Scientist: The target is L-threonylcarbamoyladenylate synthase from a Bacteroidia bacterium, possibly just one domain of it.

Target sequence: MNTSEHIHNCISTLKNNETILFPTDTVLGLGCDANSDTAVEKIINLKDRNDKQGFIVLVSSIEELHKYVKDVPIEAKSLIEETDKPLSIIYPKGKNVSKKVLAENGSIAIRIVKSGFAHELLSNYQKAIIATSVNLSGEPPAISLGEVPESILKAVDYVVNLPLPSDKQLQASTIIKVNSEGKTEIIRE

Starting design: MRFEIDGVPVELFKKGNQYFLWAYYRDPEGERRSRLFPVPPVESEEEFREFLEEVREELRRLR

Predicted complex (target, then binder):
Amino acid sequence: MNTSEHIHNCISTLKNNETILFPTDTVLGLGCDANSDTAVEKIINLKDRNDKQGFIVLVSSIEELHKYVKDVPIEAKSLIEETDKPLSIIYPKGKNVSKKVLAENGSIAIRIVKSGFAHELLSNYQKAIIATSVNLSGEPPAISLGEVPESILKAVDYVVNLPLPSDKQLQASTIIKVNSEGKTEIIRE
Amino acid sequence: MRFEIDGVPVELFKKGNQYFLWAYYRDPEGERRSRLFPVPPVESEEEFREFLEEVREELRRLR
Repeated sequence: MNTSEHIHNCISTLKNNETILFPTDTVLGLGCDANSDTAVEKIINLKDRNDKQGFIVLVSSIEELHKYVKDVPIEAKSLIEETDKPLSIIYPKGKNVSKKVLAENGSIAIRIVKSGFAHELLSNYQKAIIATSVNLSGEPPAISLGEVPESILKAVDYVVNLPLPSDKQLQASTIIKVNSEGKTEIIRE
Repeated sequence: MRFEIDGVPVELFKKGNQYFLWAYYRDPEGERRSRLFPVPPVESEEEFREFLEEVREELRRLR
């Protein structure tokens, strides 16, 4: 099955409020439409209901980012445009996503995916997709399909089966936080 | 469907129109491990047997 067929099937799955397992610009992602309460709950249940569950909202462009945050400070925009590495930014207030994706204080972590399968999927879907690591609580994230926990693979609704990307996709994203005044703080390099 | 490859238990299962093979083996240190092998699109029993040979070779490397 080629990339185009996988994108089509992923979009159909996402529109049905279902879950996908797909390659991201970092590691394998377990994801769904970011505004689907039903699908987000499925992911929470698949991951053993870990309270420290980290959801990252994926979008394909700065234009799409504006759908999910009220303001994108100039400093954040500059970082997004200048980086050639995966970058996740925590914004103080998210919108147009499931409340289960937001932190308790309403903040939202978003990454613009600039290339690869996930970029093509997001560009065609034109809505945000959440992603979280493919692991059970306390286990390392899967970077390839061979490492996916059996319970997750059996329960996820659609699996993207494509050749693994280069070692550079094994890199975790940089995480920065933006406060309401536009100041940034590095959380993880 | 469950069977064995060189004594390694495997399970073939379907998700939609895709097939996956789950293998349950012991690594060289004796630890229980599992490994997923996505089944490529196959149009014949011969192509499926070729896939199983690739799984057999990979399991030899993992064990």

How does this 63-residue minibinder sit on it?

Colleague: It has no reliable placement. All the structures here are computed, and each swap's effect is inferred from a predicted interface rather than measured.

Scientist: Say we engineer K15R+L36K into the binder. Gain, loss, or no real change?

Colleague: A predicted loss. Strand 2 keeps a positive charge and strand 4 acquires one, but neither design docks convincingly, so contacts can't explain it. The starting design remains the parent, our best so far.

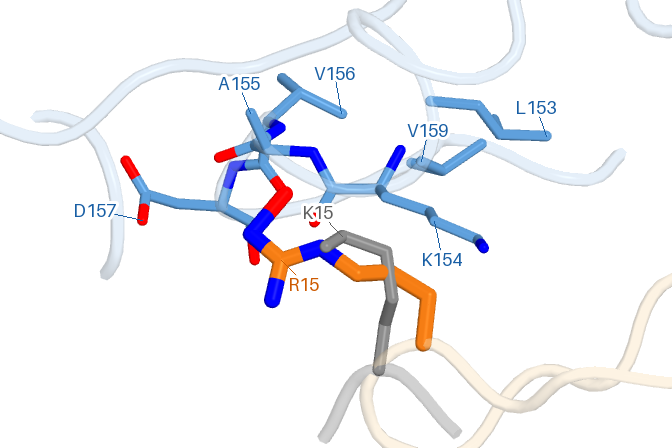
K15R near target Leu153, Lys154 and Val156, with the old side chain gray, the new one orange and target residues blue. Throughout, dashed lines are the polar contacts of just the one model drawn; a bond that most other predictions lack is treated as absent in the text.

Scientist: Does W22F weaken or strengthen the association?

Colleague: It strengthens it greatly in the prediction. The binder now has a defined pose, with Phe22 on strand 3 against the target's Pro149, Glu150 and Leu153. A single ring may fit where tryptophan is too bulky. This mutant becomes the parent.

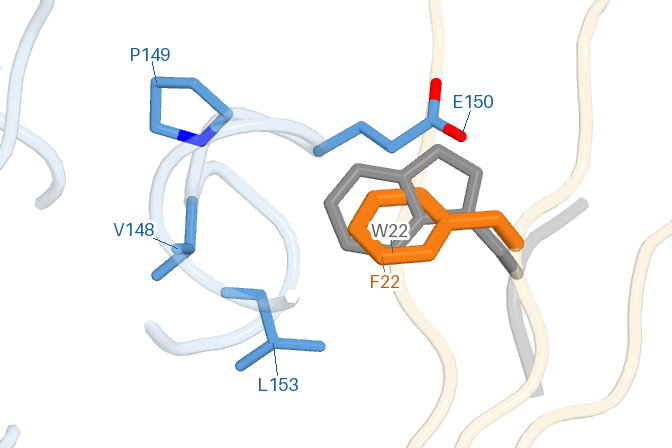
W22F with target Pro149, Glu150 and Leu153.

Scientist: Should N17L+F22L+S34Y keep, gain or lose binding?

Colleague: It is likely to lose a great deal, and the pose becomes uncertain. Loop residue Asn17 and strand 4's Ser34 only graze the target's Met1 and Gly146, respectively. That makes losing the Phe22 ring the main suspect, though the swaps aren't separated.

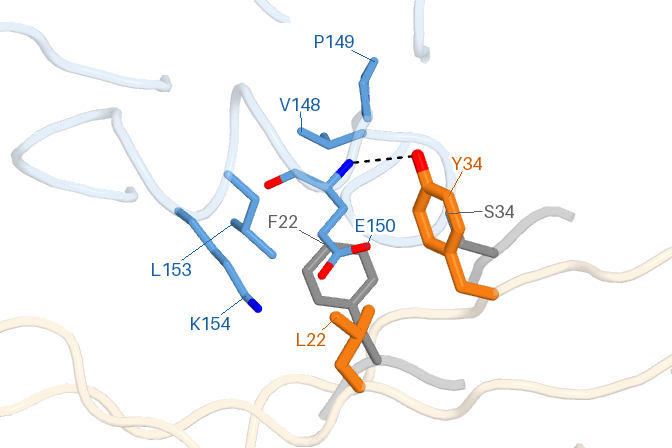
F22L and S34Y with target Pro149, Glu150 and Leu153.

Scientist: Would V42F be a step backward?

Colleague: No, the prediction is more like standing still. Neither side chain at this loop position makes lasting contact with the target. The parent keeps valine.

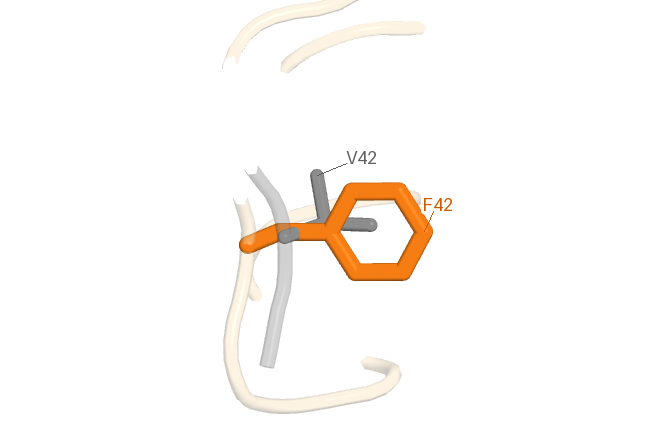
V42F, with no target residue close enough to draw.

Scientist: What would you anticipate from Y24A?

Colleague: A predicted decline. Tyr24 on strand 3 lies against the target's Glu150 and hydrogen-bonds to it, and alanine does neither. The binder's Phe22 also loses target Leu153, and its Pro38 loses target Leu145, so the tyrosine may steady the wider interface.

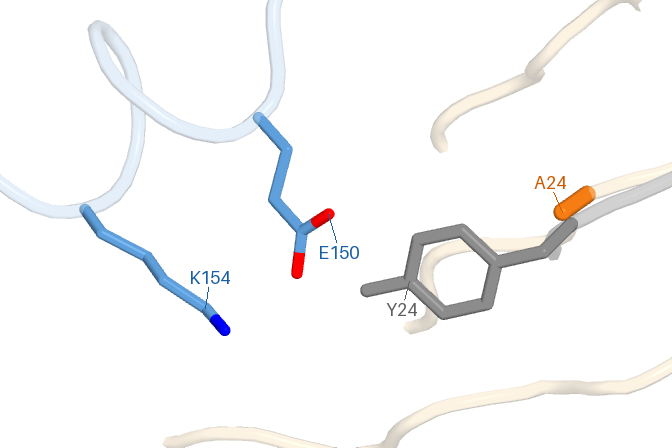
Y24A with target Glu150 and Lys154.

Scientist: Say we introduce F22H+L36A. Gain, loss, or no change?

Colleague: A computed loss. His22 retains only Glu150 of phenylalanine's three target partners. Ala36 keeps leucine's backbone hydrogen bond to the target's Gly146, but no longer reaches Leu145 or Leu153. Both swaps give up nonpolar contact, a plausible cause.

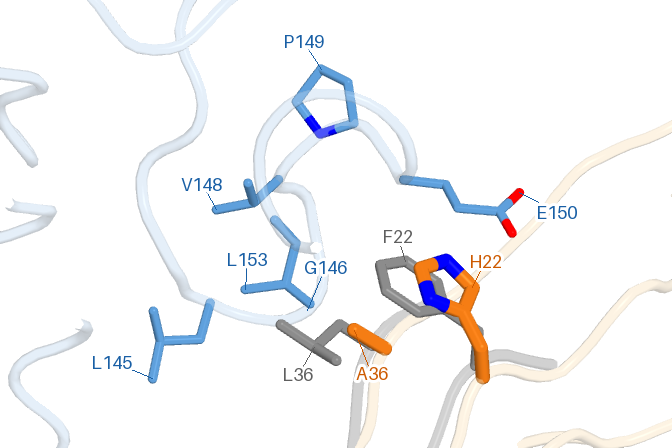
F22H and L36A with target Leu145, Gly146, Pro149, Glu150 and Leu153.

Scientist: Does R35N+L36W+P38S weaken or strengthen binding?

Colleague: It is predicted to weaken it sharply. All three sit on strand 4. Asn35 only brushes the target's Gly146, where arginine rests. Trp36 still touches both target leucines, but trades the backbone bond to Gly146 for a hydrogen bond to Leu145's backbone. Ser38 keeps proline's contact with target Asn161 and loses Leu145. The strand probably fits less well overall.

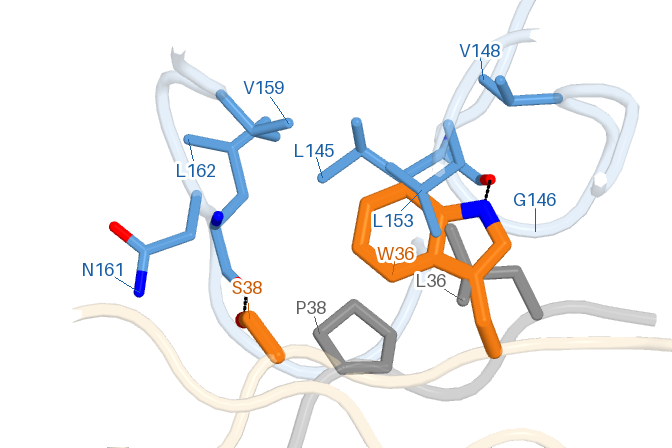
L36W and P38S with target Leu145, Gly146, Leu153 and Asn161.

Scientist: Is K15A+N17S expected to keep, gain or lose binding?

Colleague: To lose heavily, with no dependable pose left. The parent's Lys15 hydrogen-bonds to the backbone of target Leu153, Lys154 and Val156, at a helix end where exposed carbonyls suit a positive charge. Alanine can't supply that. Asn17 is peripheral, so the lysine probably matters more.

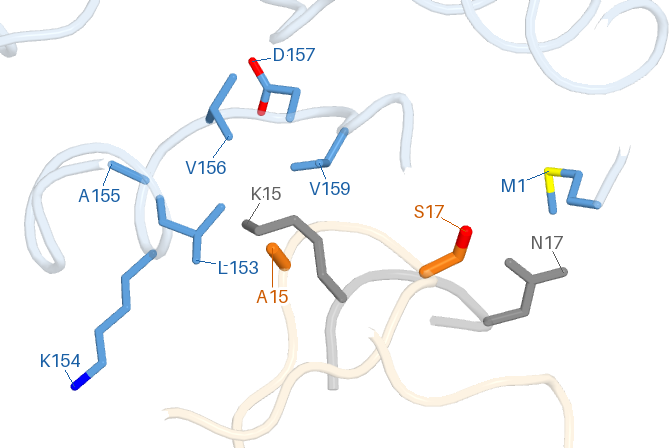
K15A and N17S with target Met1, Leu153, Lys154 and Val156.

Scientist: Would F22M+L36F set the binder back?

Colleague: Yes, predicted binding worsens greatly. Met22 holds on to the target's Glu150 but loses Pro149 and Leu153. Phe36 touches target Leu145, Val148 and Leu153, yet loses the Gly146 backbone bond. Both replacements are hydrophobic, so shape seems to count too.

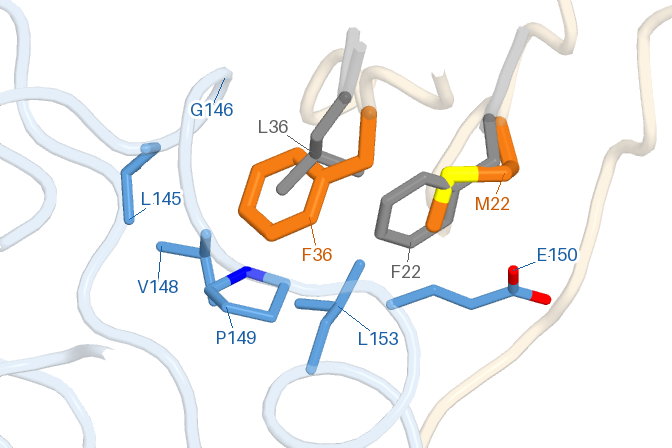
F22M and L36F with target Leu145, Gly146, Val148, Pro149 and Leu153.

Scientist: If you tried F22R+S34V+P38L, what would you expect?

Colleague: A steep predicted decline, without a clear pose. Arginine brings charge to the largely nonpolar spot Phe22 occupies, which may outweigh any attraction to the target's Glu150. The two strand 4 swaps could also contribute.

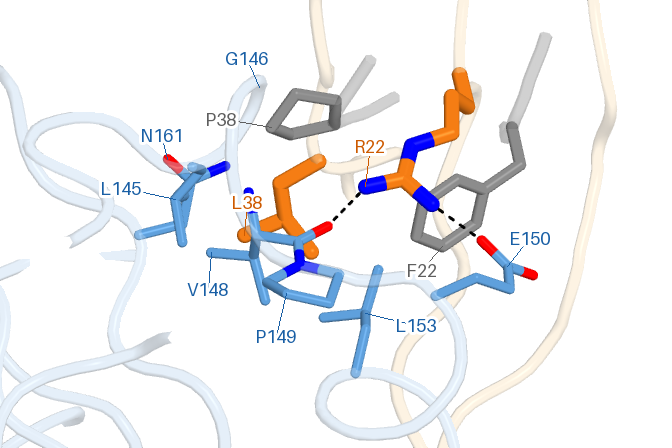
F22R and P38L with target Leu145, Pro149, Glu150, Leu153 and Asn161.

Scientist: Say we make N17E+Y24F+P38L. Gain, loss, or neither?

Colleague: A modelled loss. Phe24 still lies against the target's Glu150, but has no hydroxyl to bond with it. Leu38 keeps proline's target partners, and Glu17 loses only a glancing contact. The missing hydrogen bond would fit the Y24A result, though it isn't isolated here.

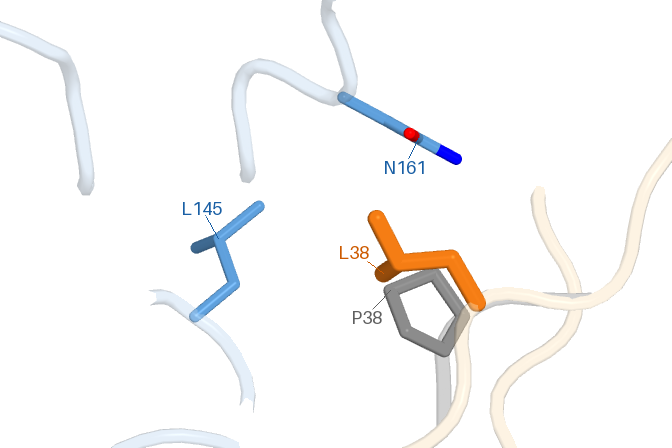
P38L with target Leu145 and Asn161.

Scientist: Does F22R+L36D+F37Y weaken or strengthen the association?

Colleague: It weakens it greatly in the prediction, and the placement becomes unreliable. Two hydrophobic side chains that cover the target's Leu153 become charged, and burying charge is costly. The binder's Phe37, on strand 4, has no stable target contact to lose.

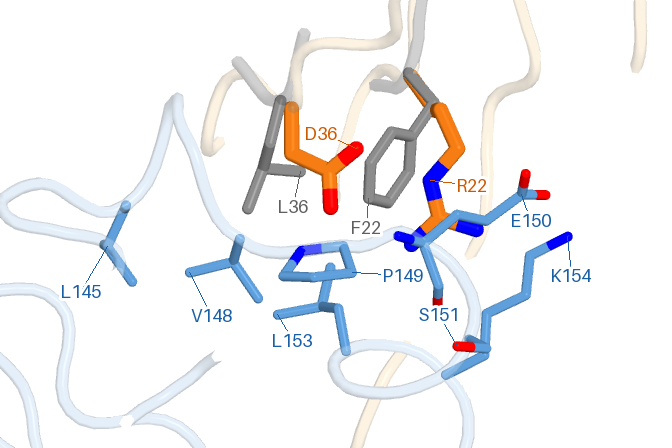
F22R and L36D, laid onto the parent's pose, with target Leu145, Pro149, Glu150 and Leu153.

Scientist: Should F13W+S34A keep, gain or lose binding?

Colleague: It is likely to lose binding. Phe13 on strand 2 touches the target's Leu153 and Lys154, whereas Trp13 touches only Lys154. Ala34 skims target Gly146 just as serine does, so the bigger ring is the likelier cause.

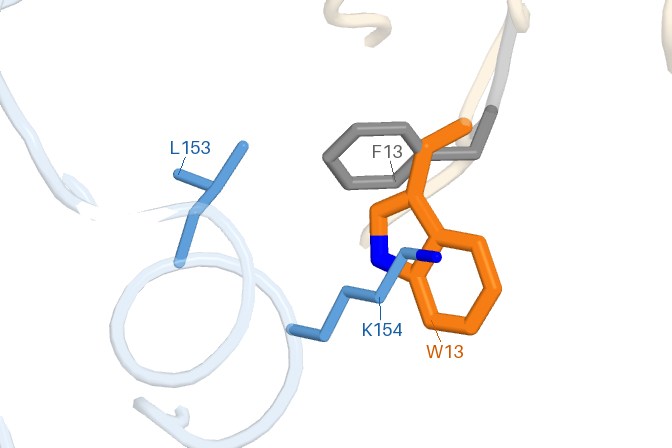
F13W with target Leu153 and Lys154.

Scientist: Would F13A+F22Y be a step backward?

Colleague: Yes, a large predicted one, leaving no trustworthy pose. Alanine removes a ring from the target's Leu153 and Lys154, while tyrosine adds a hydroxyl that may not fit near its Pro149. Either could be responsible.

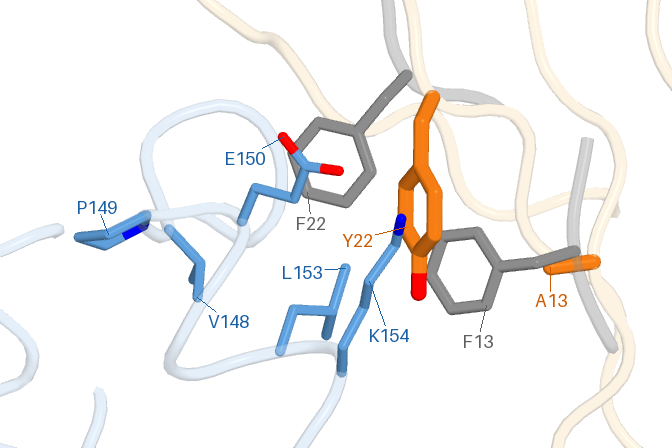
F13A and F22Y with target Pro149, Glu150, Leu153 and Lys154.

Scientist: What would you anticipate from F13Q+F20Y+L36P?

Colleague: A severe predicted decline, with the docking in doubt. All three original side chains touch the target's Leu153, and Phe20 on strand 3 also meets its Val159. Glutamine and tyrosine add polarity there, while proline lacks a backbone NH and tends to disrupt strands.

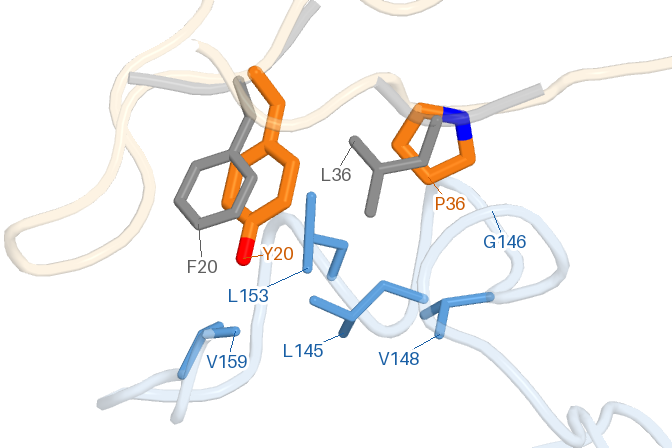
F20Y and L36P, laid onto the parent's pose, with target Leu145, Gly146, Leu153 and Val159.

Scientist: Say we engineer E11R+S34E. Gain, loss, or no real change?

Colleague: A predicted gain. Glu11 on strand 2 pairs with the target's Lys154 but sits near its like-charged Glu150. Arg11 reverses this, forming a salt bridge with Glu150 while lying near Lys154. The binder's Phe13 shifts from target Leu153 to Glu150, and its Lys15 picks up Leu153. Pairing with Glu150 may be worth more, but Glu34 also puts a negative charge near it, so the contacts explain this only partly. Both swaps enter the parent.

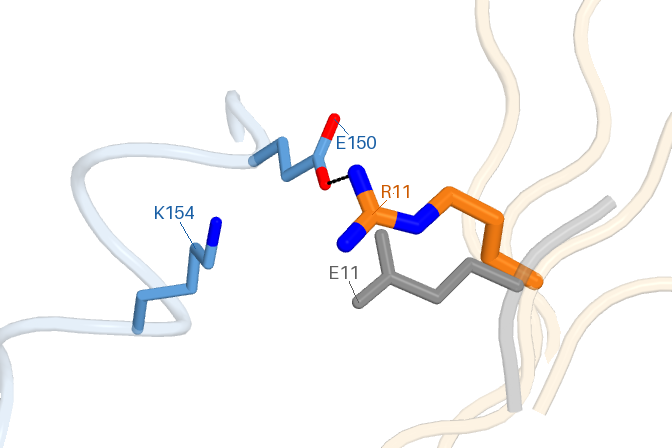
E11R with target Glu150 and Lys154.

Scientist: Does F13Y+F37Y+L62R weaken or strengthen binding?

Colleague: It is predicted to strengthen it. Tyr13 keeps the ring's contacts with the target's Glu150 and Lys154, regains Leu153, and adds a hydrogen bond to Glu150. Position 37 and position 62, in the binder's helix, stay off the interface. Tyr13 is the likeliest contributor, though it isn't tested alone. All three carry forward.

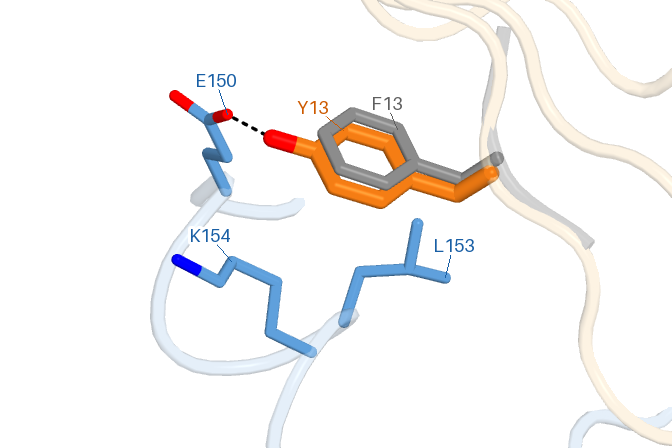
F13Y with target Glu150, Leu153 and Lys154.

Scientist: Is F22K expected to keep, gain or lose binding?

Colleague: To lose much of it, along with any definite pose. This swap stands alone, and it suggests that a flexible, charged chain can't replace the ring against the target's Pro149 and Leu153, even with Glu150 nearby.

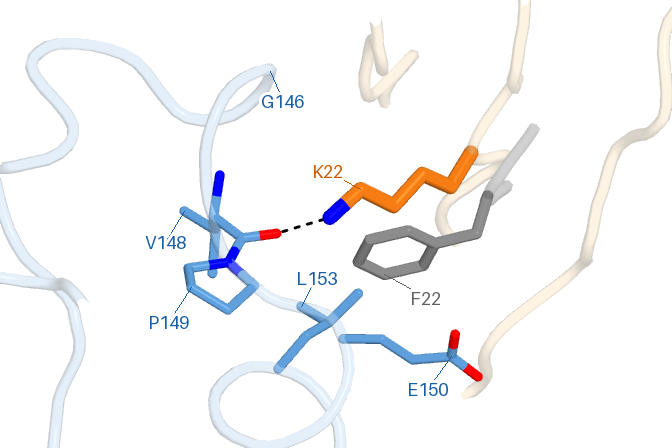
F22K with target Pro149, Glu150 and Leu153.

Scientist: Which design comes out best overall?

Colleague: The one carrying E11R+F13Y+W22F+S34E+F37Y+L62R. Its modelled interface is confident, and its predicted binding is far better than the starting design's.

Final design: MRFEIDGVPVRLYKKGNQYFLFAYYRDPEGERRERLYPVPPVESEEEFREFLEEVREELRRRR

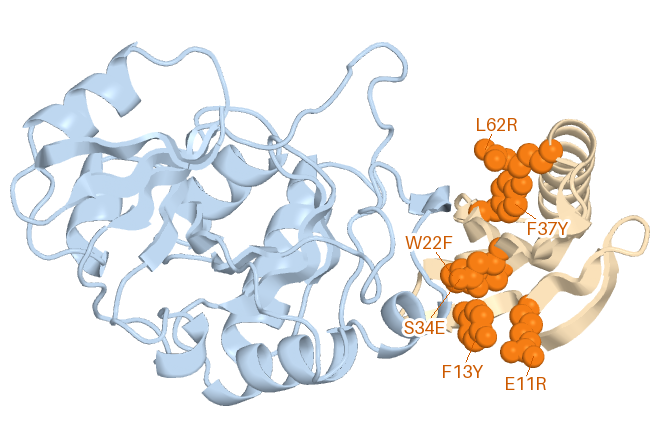
The final complex, with the target pale blue, the binder pale orange and side chains that differ from the start as orange spheres.

Scientist: So what does this target want from a binder?

Colleague: The predictions favor a sheet that covers the target's Leu153 and its neighbors with well-fitted hydrophobic side chains. On the binder, that means Phe22 most clearly, along with Phe20 and Leu36, whose backbone also bonds to target Gly146. Binder Arg35 and Pro38 extend the contact along strand 4.

Around that core, they favor polar partners. The binder's Tyr13 and Tyr24 hydrogen-bond to target Glu150, and its Arg11 forms a salt bridge there. Its Lys15 bonds to the target backbone at the helix end, and Gln18 to the backbone of target Val159.

They argue against tryptophan or positive charge at binder position 22, and against removing Tyr24. Less firmly, since those swaps come in groups, they disfavor replacing Leu36, shortening Lys15, or making position 13 much larger or smaller.